# Designing a nanobody against a cyclic nucleotide-binding domain-containing protein

The target is a cyclic nucleotide-binding domain-containing protein from Hyphomicrobiales.

Target sequence: MSLESDMEVLGEVPLFQELSRDQLRLLAFGAEHRALRAGEILFRAEARADAGFVVASGEVHLVEGEGEERRIAMTVGRGTLLGEMALMADTRRPSSAVTATDCDFIRISRPLFRRMLQEYPEIAVILHQRIRDDFLAMAHRILELNDVFDYDEDDDTPAGPRE

Starting nanobody, numbered sequentially along the chain: QVQLQESGGGLVQAGGSLRLSCAASGSSYRIYIMGWYRQAPGKEREFVATIASGGRTNYADSVKGRFTISRDNAKNTVYLQMNSLKPEDTAVYYCAVKAYRYGPYSVPYEYWGQGTQVTVSS

Structures and outcomes alike are computed rather than measured, with each effect drawn from a comparison of predicted interfaces.

## The binder's CDR1 and CDR3 loops

Round 1. Does changing the binder's serine 28 to threonine, in CDR1, compromise binding?

Result: No, predicted binding is intact. Ser28 has no steady target contact, and threonine only grazes the target's Arg141. Elsewhere, the backbone of binder Gly54 gains a hydrogen bond to target Glu18, while binder Arg56 loses one to target Gly11. The starting design remains the running best.

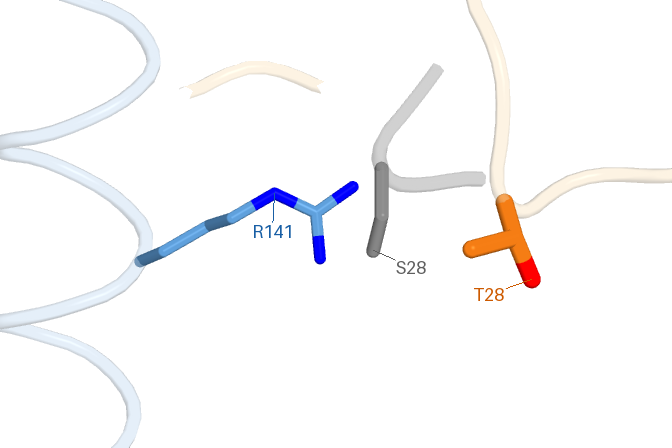
Serine 28 to threonine near target Arg141, with the old side chain gray, the new one orange and the target blue. Only one of the repeated predictions is pictured each time, with dashes for its possible hydrogen bonds; the discussion ignores those that don't recur across predictions.

Round 2. Do tyrosine 29 to serine and isoleucine 33 to glutamate, both in CDR1, weaken the interaction?

Result: Yes, the modelled interaction weakens. Tyr29 has no lasting target contact, and Ile33 just brushes target Gly11. The variant cannot be placed reliably, and these sparse contacts do not explain the loss.

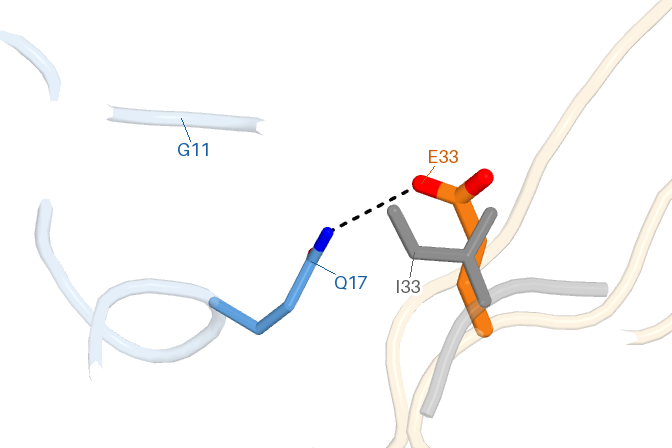
Isoleucine 33 to glutamate, with target Gly11 and Gln17.

Round 3. Would glycine 103 to leucine, in CDR3, make a stronger or a weaker candidate?

Result: Weaker, the prediction suggests. Gly103 lightly touches target Met138, while the leucine's position is uncertain. Glycine takes little room and permits unusual backbone angles, either of which this loop may need.

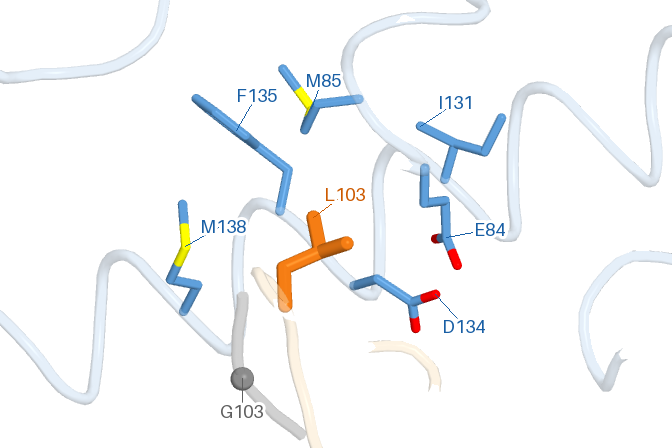
Glycine 103 to leucine, with target Glu84, Met85, Phe135 and Met138.

Round 4. Can you tell if tyrosine 32 to tryptophan, in CDR1, compromises binding?

Result: Yes, predicted binding is compromised. Tyr32 hydrogen-bonds to the backbone of target Glu12 and rests against target Pro14 and Gln17. The variant has no dependable pose. Tryptophan is still aromatic, but its larger ring and lack of a hydroxyl may suit the site poorly.

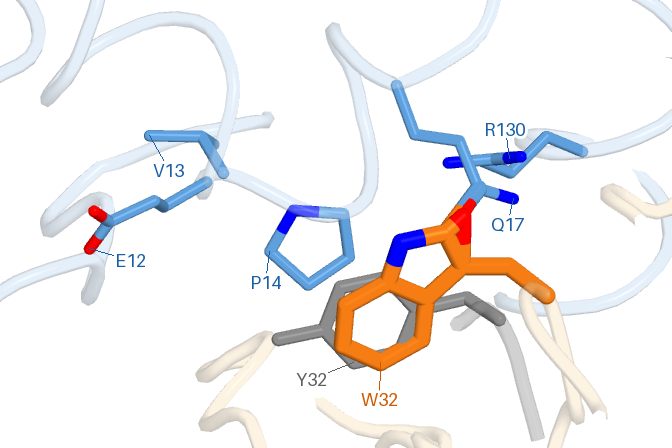
Tyrosine 32 to tryptophan, with target Glu12, Pro14 and Gln17.

Round 5. Does arginine 30 to histidine, in CDR1, weaken the interaction?

Result: Yes, it weakens the computed interaction. Arg30 forms a salt bridge with target Asp134, despite the positive charge of target Arg130 nearby. Histidine's contacts are uncertain, but being shorter and mostly neutral, it probably cannot keep that bridge.

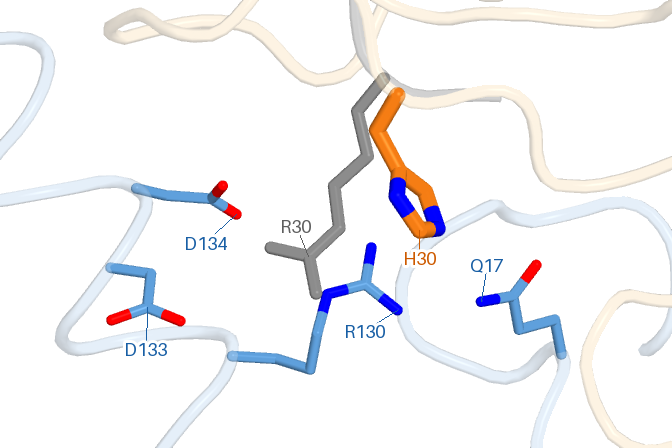
Arginine 30 to histidine, with target Arg130, Asp133 and Asp134.

Round 6. Would arginine 30 to serine in CDR1, with tyrosine 109 to tryptophan in CDR3, make a stronger or a weaker candidate?

Result: Weaker, as modelled. Serine cannot form the salt bridge to target Asp134, and Tyr109 only skims target Met74. Losing the bridge would fit round 5, but with paired substitutions and no clear pose, neither can be singled out.

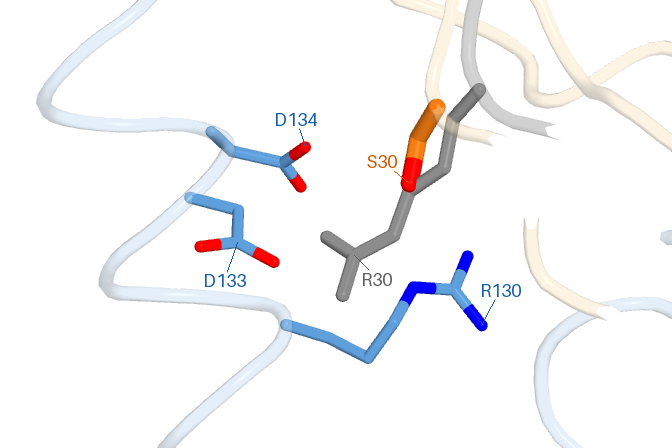
Arginine 30 to serine, with target Arg130, Asp133 and Asp134.

Round 7. Does tyrosine 105 to lysine, in CDR3, compromise binding?

Result: Yes, predicted binding is severely compromised. Tyr105 nestles against target Leu62, Leu82 and Pro94 and hydrogen-bonds to target Ser95. The variant finds no convincing placement, plausibly because a flexible, charged chain is a poor replacement for a ring on this largely nonpolar patch.

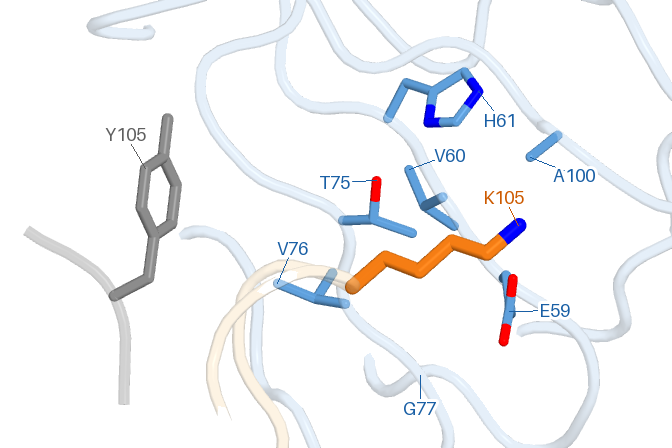
Tyrosine 105 to lysine, laid onto the earlier design's pose, with target Glu59, Val60, His61 and Val76.

Round 8. Does serine 28 to tryptophan, in CDR1, weaken the interaction?

Result: No, the modelled interaction is essentially unaffected. Unlike serine, tryptophan lies against target Arg141. Binder Pro108 also gains contact with target Pro14, while binder Arg56 loses its bond to target Gly11. Position 28 seems to accept small and large side chains alike, and the substitution is not kept.

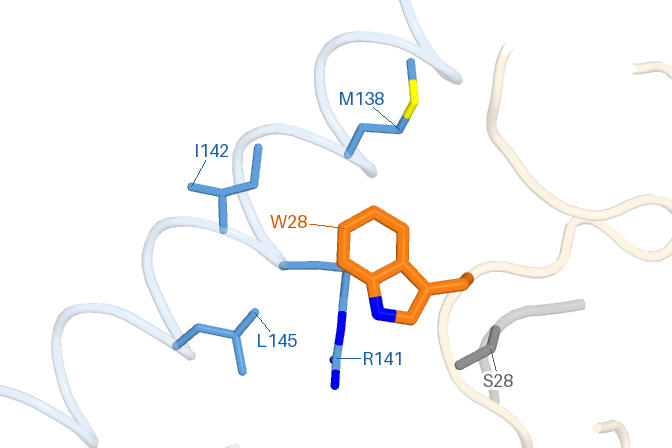
Serine 28 to tryptophan, with target Met138, Arg141, Ile142 and Leu145.

## The target's surface from Gly11 to Leu19

Round 9. Would arginine 56 to glutamine, in CDR2, make a stronger or a weaker candidate?

Result: Weaker, by prediction. Arg56 hydrogen-bonds to the target backbone at Gly11, Gln17 and Leu19. Glutamine's placement is unresolved. It can donate hydrogen bonds too, but probably cannot span these sites as arginine's broad guanidinium group does.

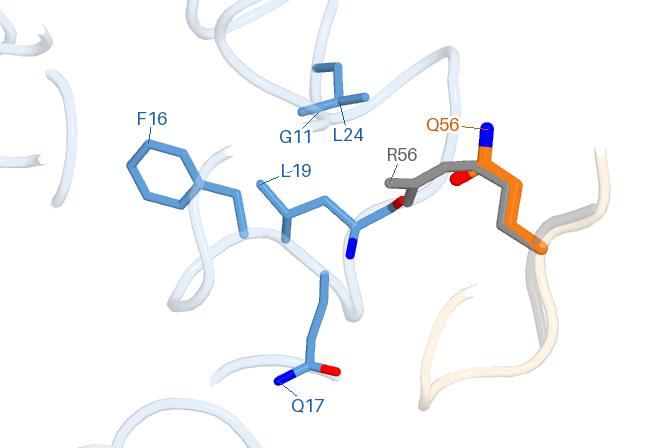
Arginine 56 to glutamine, laid onto the earlier design's pose, with target Gly11, Gln17 and Leu19.

Round 10. Can you tell if changing the binder's arginine 56 to asparagine compromises binding?

Result: Yes, binding is expected to suffer. No trustworthy pose emerges. Asparagine carries the same amide as glutamine on a shorter chain, so the target backbone that arginine holds is likely out of reach.

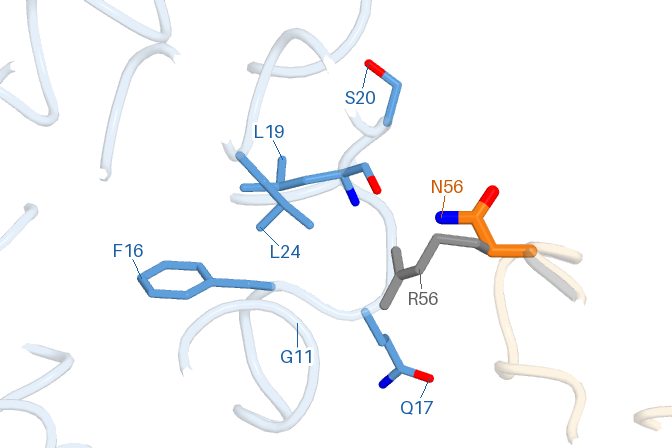
Arginine 56 to asparagine, laid onto the earlier design's pose, with target Gly11, Gln17 and Leu19.

Round 11. Do tyrosine 32 to asparagine in CDR1 and tyrosine 109 to lysine in CDR3 weaken the interaction?

Result: Yes, the predicted interaction weakens. Asparagine lacks the ring that covers target Pro14 and Gln17, while lysine replaces a residue in faint contact with target Met74. The new contacts are uncertain, and the two effects cannot be separated.

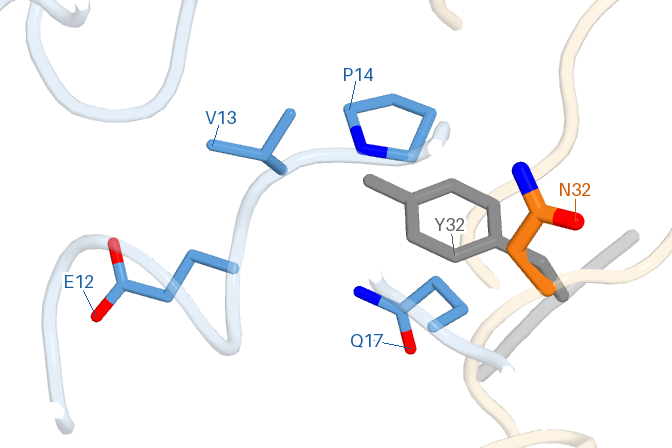
Tyrosine 32 to asparagine, with target Glu12, Val13, Pro14 and Gln17.

Round 12. Would tyrosine 32 to lysine, in CDR1, make a stronger or a weaker candidate?

Result: Far weaker, as computed. The variant has no well-defined pose. Although target Glu12 is acidic, Tyr32 bonds to its backbone, and a positive charge apparently cannot stand in for that bond and the ring's packing.

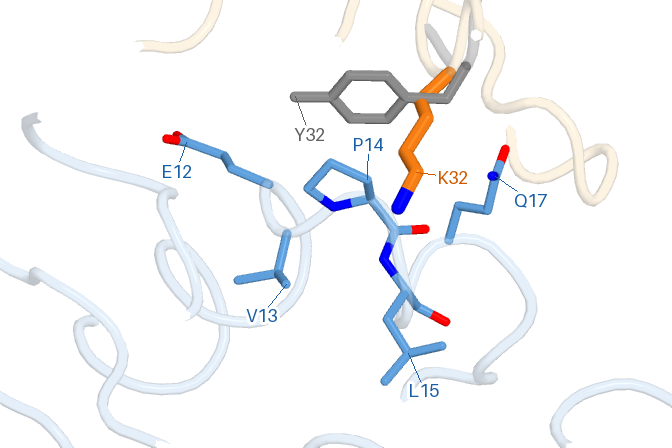
Tyrosine 32 to lysine, laid onto the earlier design's pose, with target Glu12, Pro14 and Gln17.

Round 13. Do arginine 56 to isoleucine in CDR2 and tyrosine 111 to isoleucine in CDR3 compromise binding?

Result: Yes, modelled binding is compromised. An isoleucine side chain cannot make Arg56's hydrogen bonds, and Tyr111 has no regular target partner. The loss agrees with rounds 9 and 10, though the pose is unclear and position 111 may contribute. The running best is still the starting design.

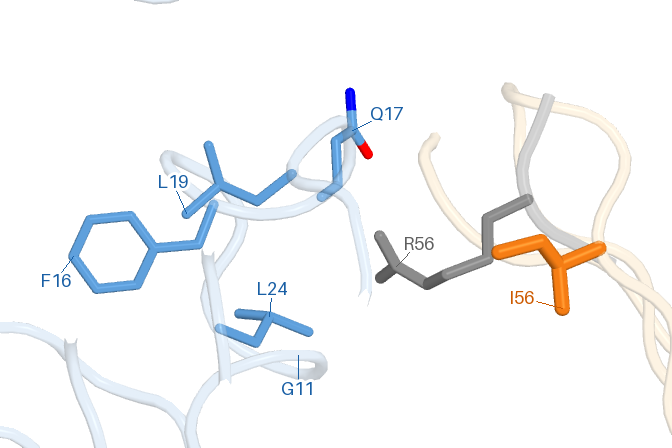
Arginine 56 to isoleucine, with target Gly11, Phe16, Gln17 and Leu19.

## The target's Asp134 helix and the strands facing CDR3

Round 14. Does tyrosine 102 to arginine, in CDR3, weaken the interaction?

Result: No, the predicted interaction tightens greatly. Tyr102 leans on target Asp134 and Ala137, whereas arginine forms salt bridges with target Asp133 and Asp134. Matching this acidic stretch of helix with a positive charge probably explains the gain. Binder Asn58 also picks up a hydrogen bond to target Arg21. This variant becomes the running best.

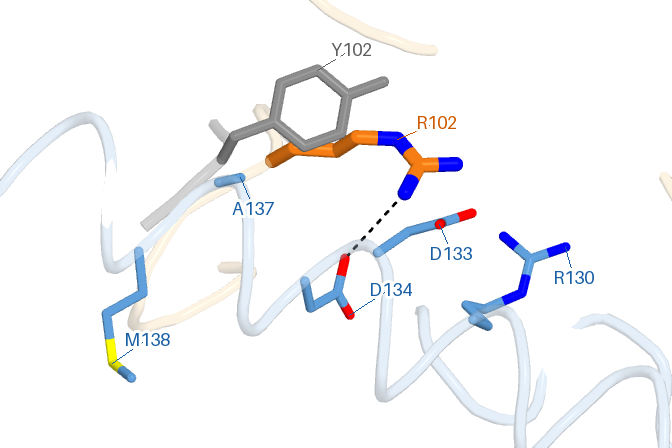
Tyrosine 102 to arginine, with target Asp133, Asp134 and Ala137.

Round 15. Would valine 107 to phenylalanine, in CDR3, make a stronger or a weaker candidate?

Result: Far weaker than the running best, the prediction indicates. Val107 sits against Val76 on a target strand. Phenylalanine is also hydrophobic but may be too bulky here, although without a reliable pose that remains an inference.

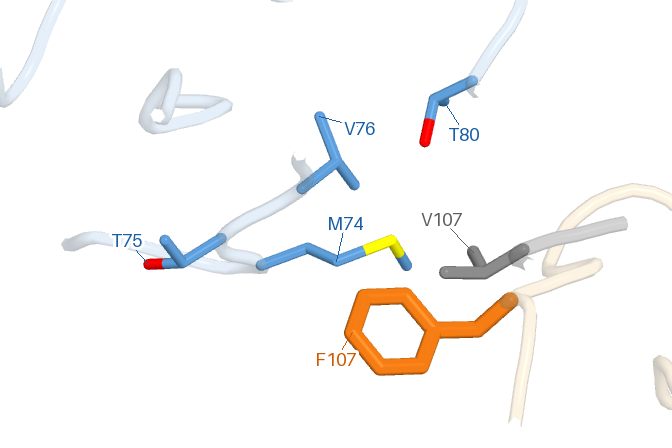
Valine 107 to phenylalanine, with target Met74, Val76 and Thr80.

Round 16. Do serine 53 to arginine in CDR2 and arginine 102 to proline in CDR3 compromise binding?

Result: They don't; they strengthen predicted binding. Ser53's hydrogen bond to target Gln17 gives way to arginine packing against that residue, close to the like charge of target Arg130. Pro102 gives up the salt bridges, fits against target Asp134 and Ala137, and hydrogen-bonds through its backbone to target Arg141.

Neighbouring binder residues gain contacts too: Gly54 forms a backbone-to-backbone hydrogen bond with target Gln17, Tyr100 meets target Asp134, and Arg101 lies along target Arg141. Proline may hold CDR3 in a shape whose fit offsets the lost charge pairing, but neither substitution is tested alone. Both pass into the running best.

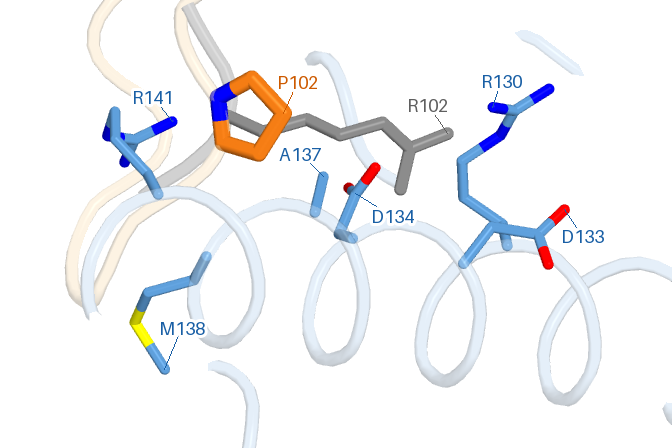
Arginine 102 to proline, with target Asp133, Asp134, Ala137 and Arg141.

Round 17. Do tyrosine 100 to glycine and tyrosine 105 to phenylalanine, both in CDR3, weaken the interaction?

Result: Yes, the computed interaction weakens sharply. Tyr100 spans target Pro14 and Asp134 and hydrogen-bonds to the latter. Tyr105 now touches target Leu62, Met74 and Leu82 and bonds to target Ser95. Glycine removes a whole side chain and phenylalanine a hydroxyl. Either loss could matter, and the variant's pose is too uncertain to say more.

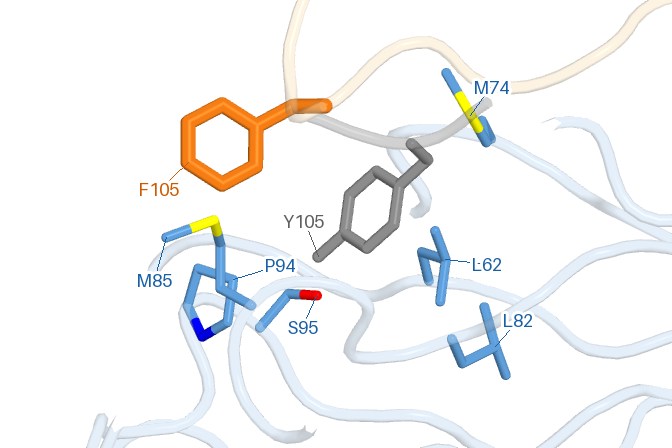
Tyrosine 105 to phenylalanine, with target Leu62, Met74, Leu82 and Ser95.

Round 18. Would serine 106 to asparagine, in CDR3, make a stronger or a weaker candidate?

Result: Stronger, as predicted. Serine and asparagine both rest against target Pro14, so the contacts do not explain the gain. The substitution joins the running best.

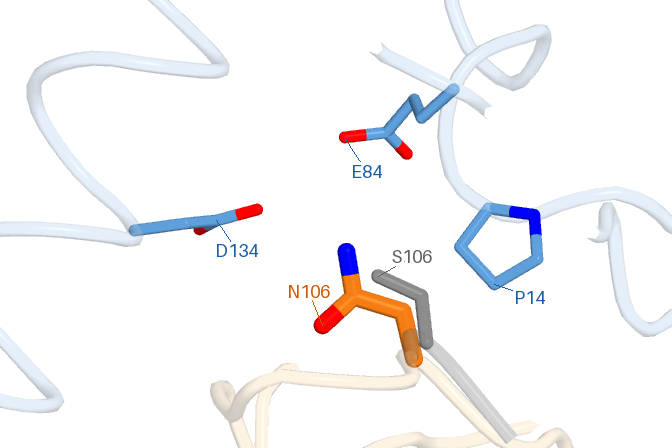
Serine 106 to asparagine, with target Pro14, Glu84 and Asp134.

## The whole interface

The best design overall comes from round 18 and is predicted to bind far better than the start, with a confidently modelled interface. Its net substitutions are serine 53 to arginine, tyrosine 102 to proline (by way of arginine) and serine 106 to asparagine.

Final sequence: QVQLQESGGGLVQAGGSLRLSCAASGSSYRIYIMGWYRQAPGKEREFVATIARGGRTNYADSVKGRFTISRDNAKNTVYLQMNSLKPEDTAVYYCAVKAYRPGPYNVPYEYWGQGTQVTVSS

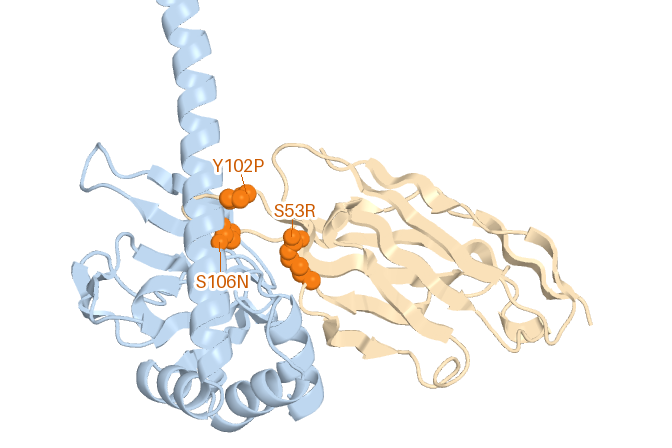
The final complex, with the target pale blue, the binder pale orange and the side chains that differ from the start as orange spheres.

Along the target's Gly11 to Leu19 stretch, the predictions favor side chains that hydrogen-bond to the backbone: tyrosine at binder position 32, which also supplies a packing ring, and arginine at 56, with its long reach. Every variant that replaces either fares worse.

At the target's Asp134 helix, they favor binder Arg30 for its salt bridge. Position 102 does well with arginine, and the design does better still with proline there and arginine at 53 together. Binder Tyr100 links this helix to target Pro14, though its own contribution is not isolated, and asparagine is preferred to serine at binder position 106.

On the target's nonpolar strands, the predictions favor tyrosine at binder position 105 and a compact valine at 107. They argue against lysine at 32 or 105 and against added bulk at 103 or 107, while the substitutions tried at position 28 offer no predicted advantage.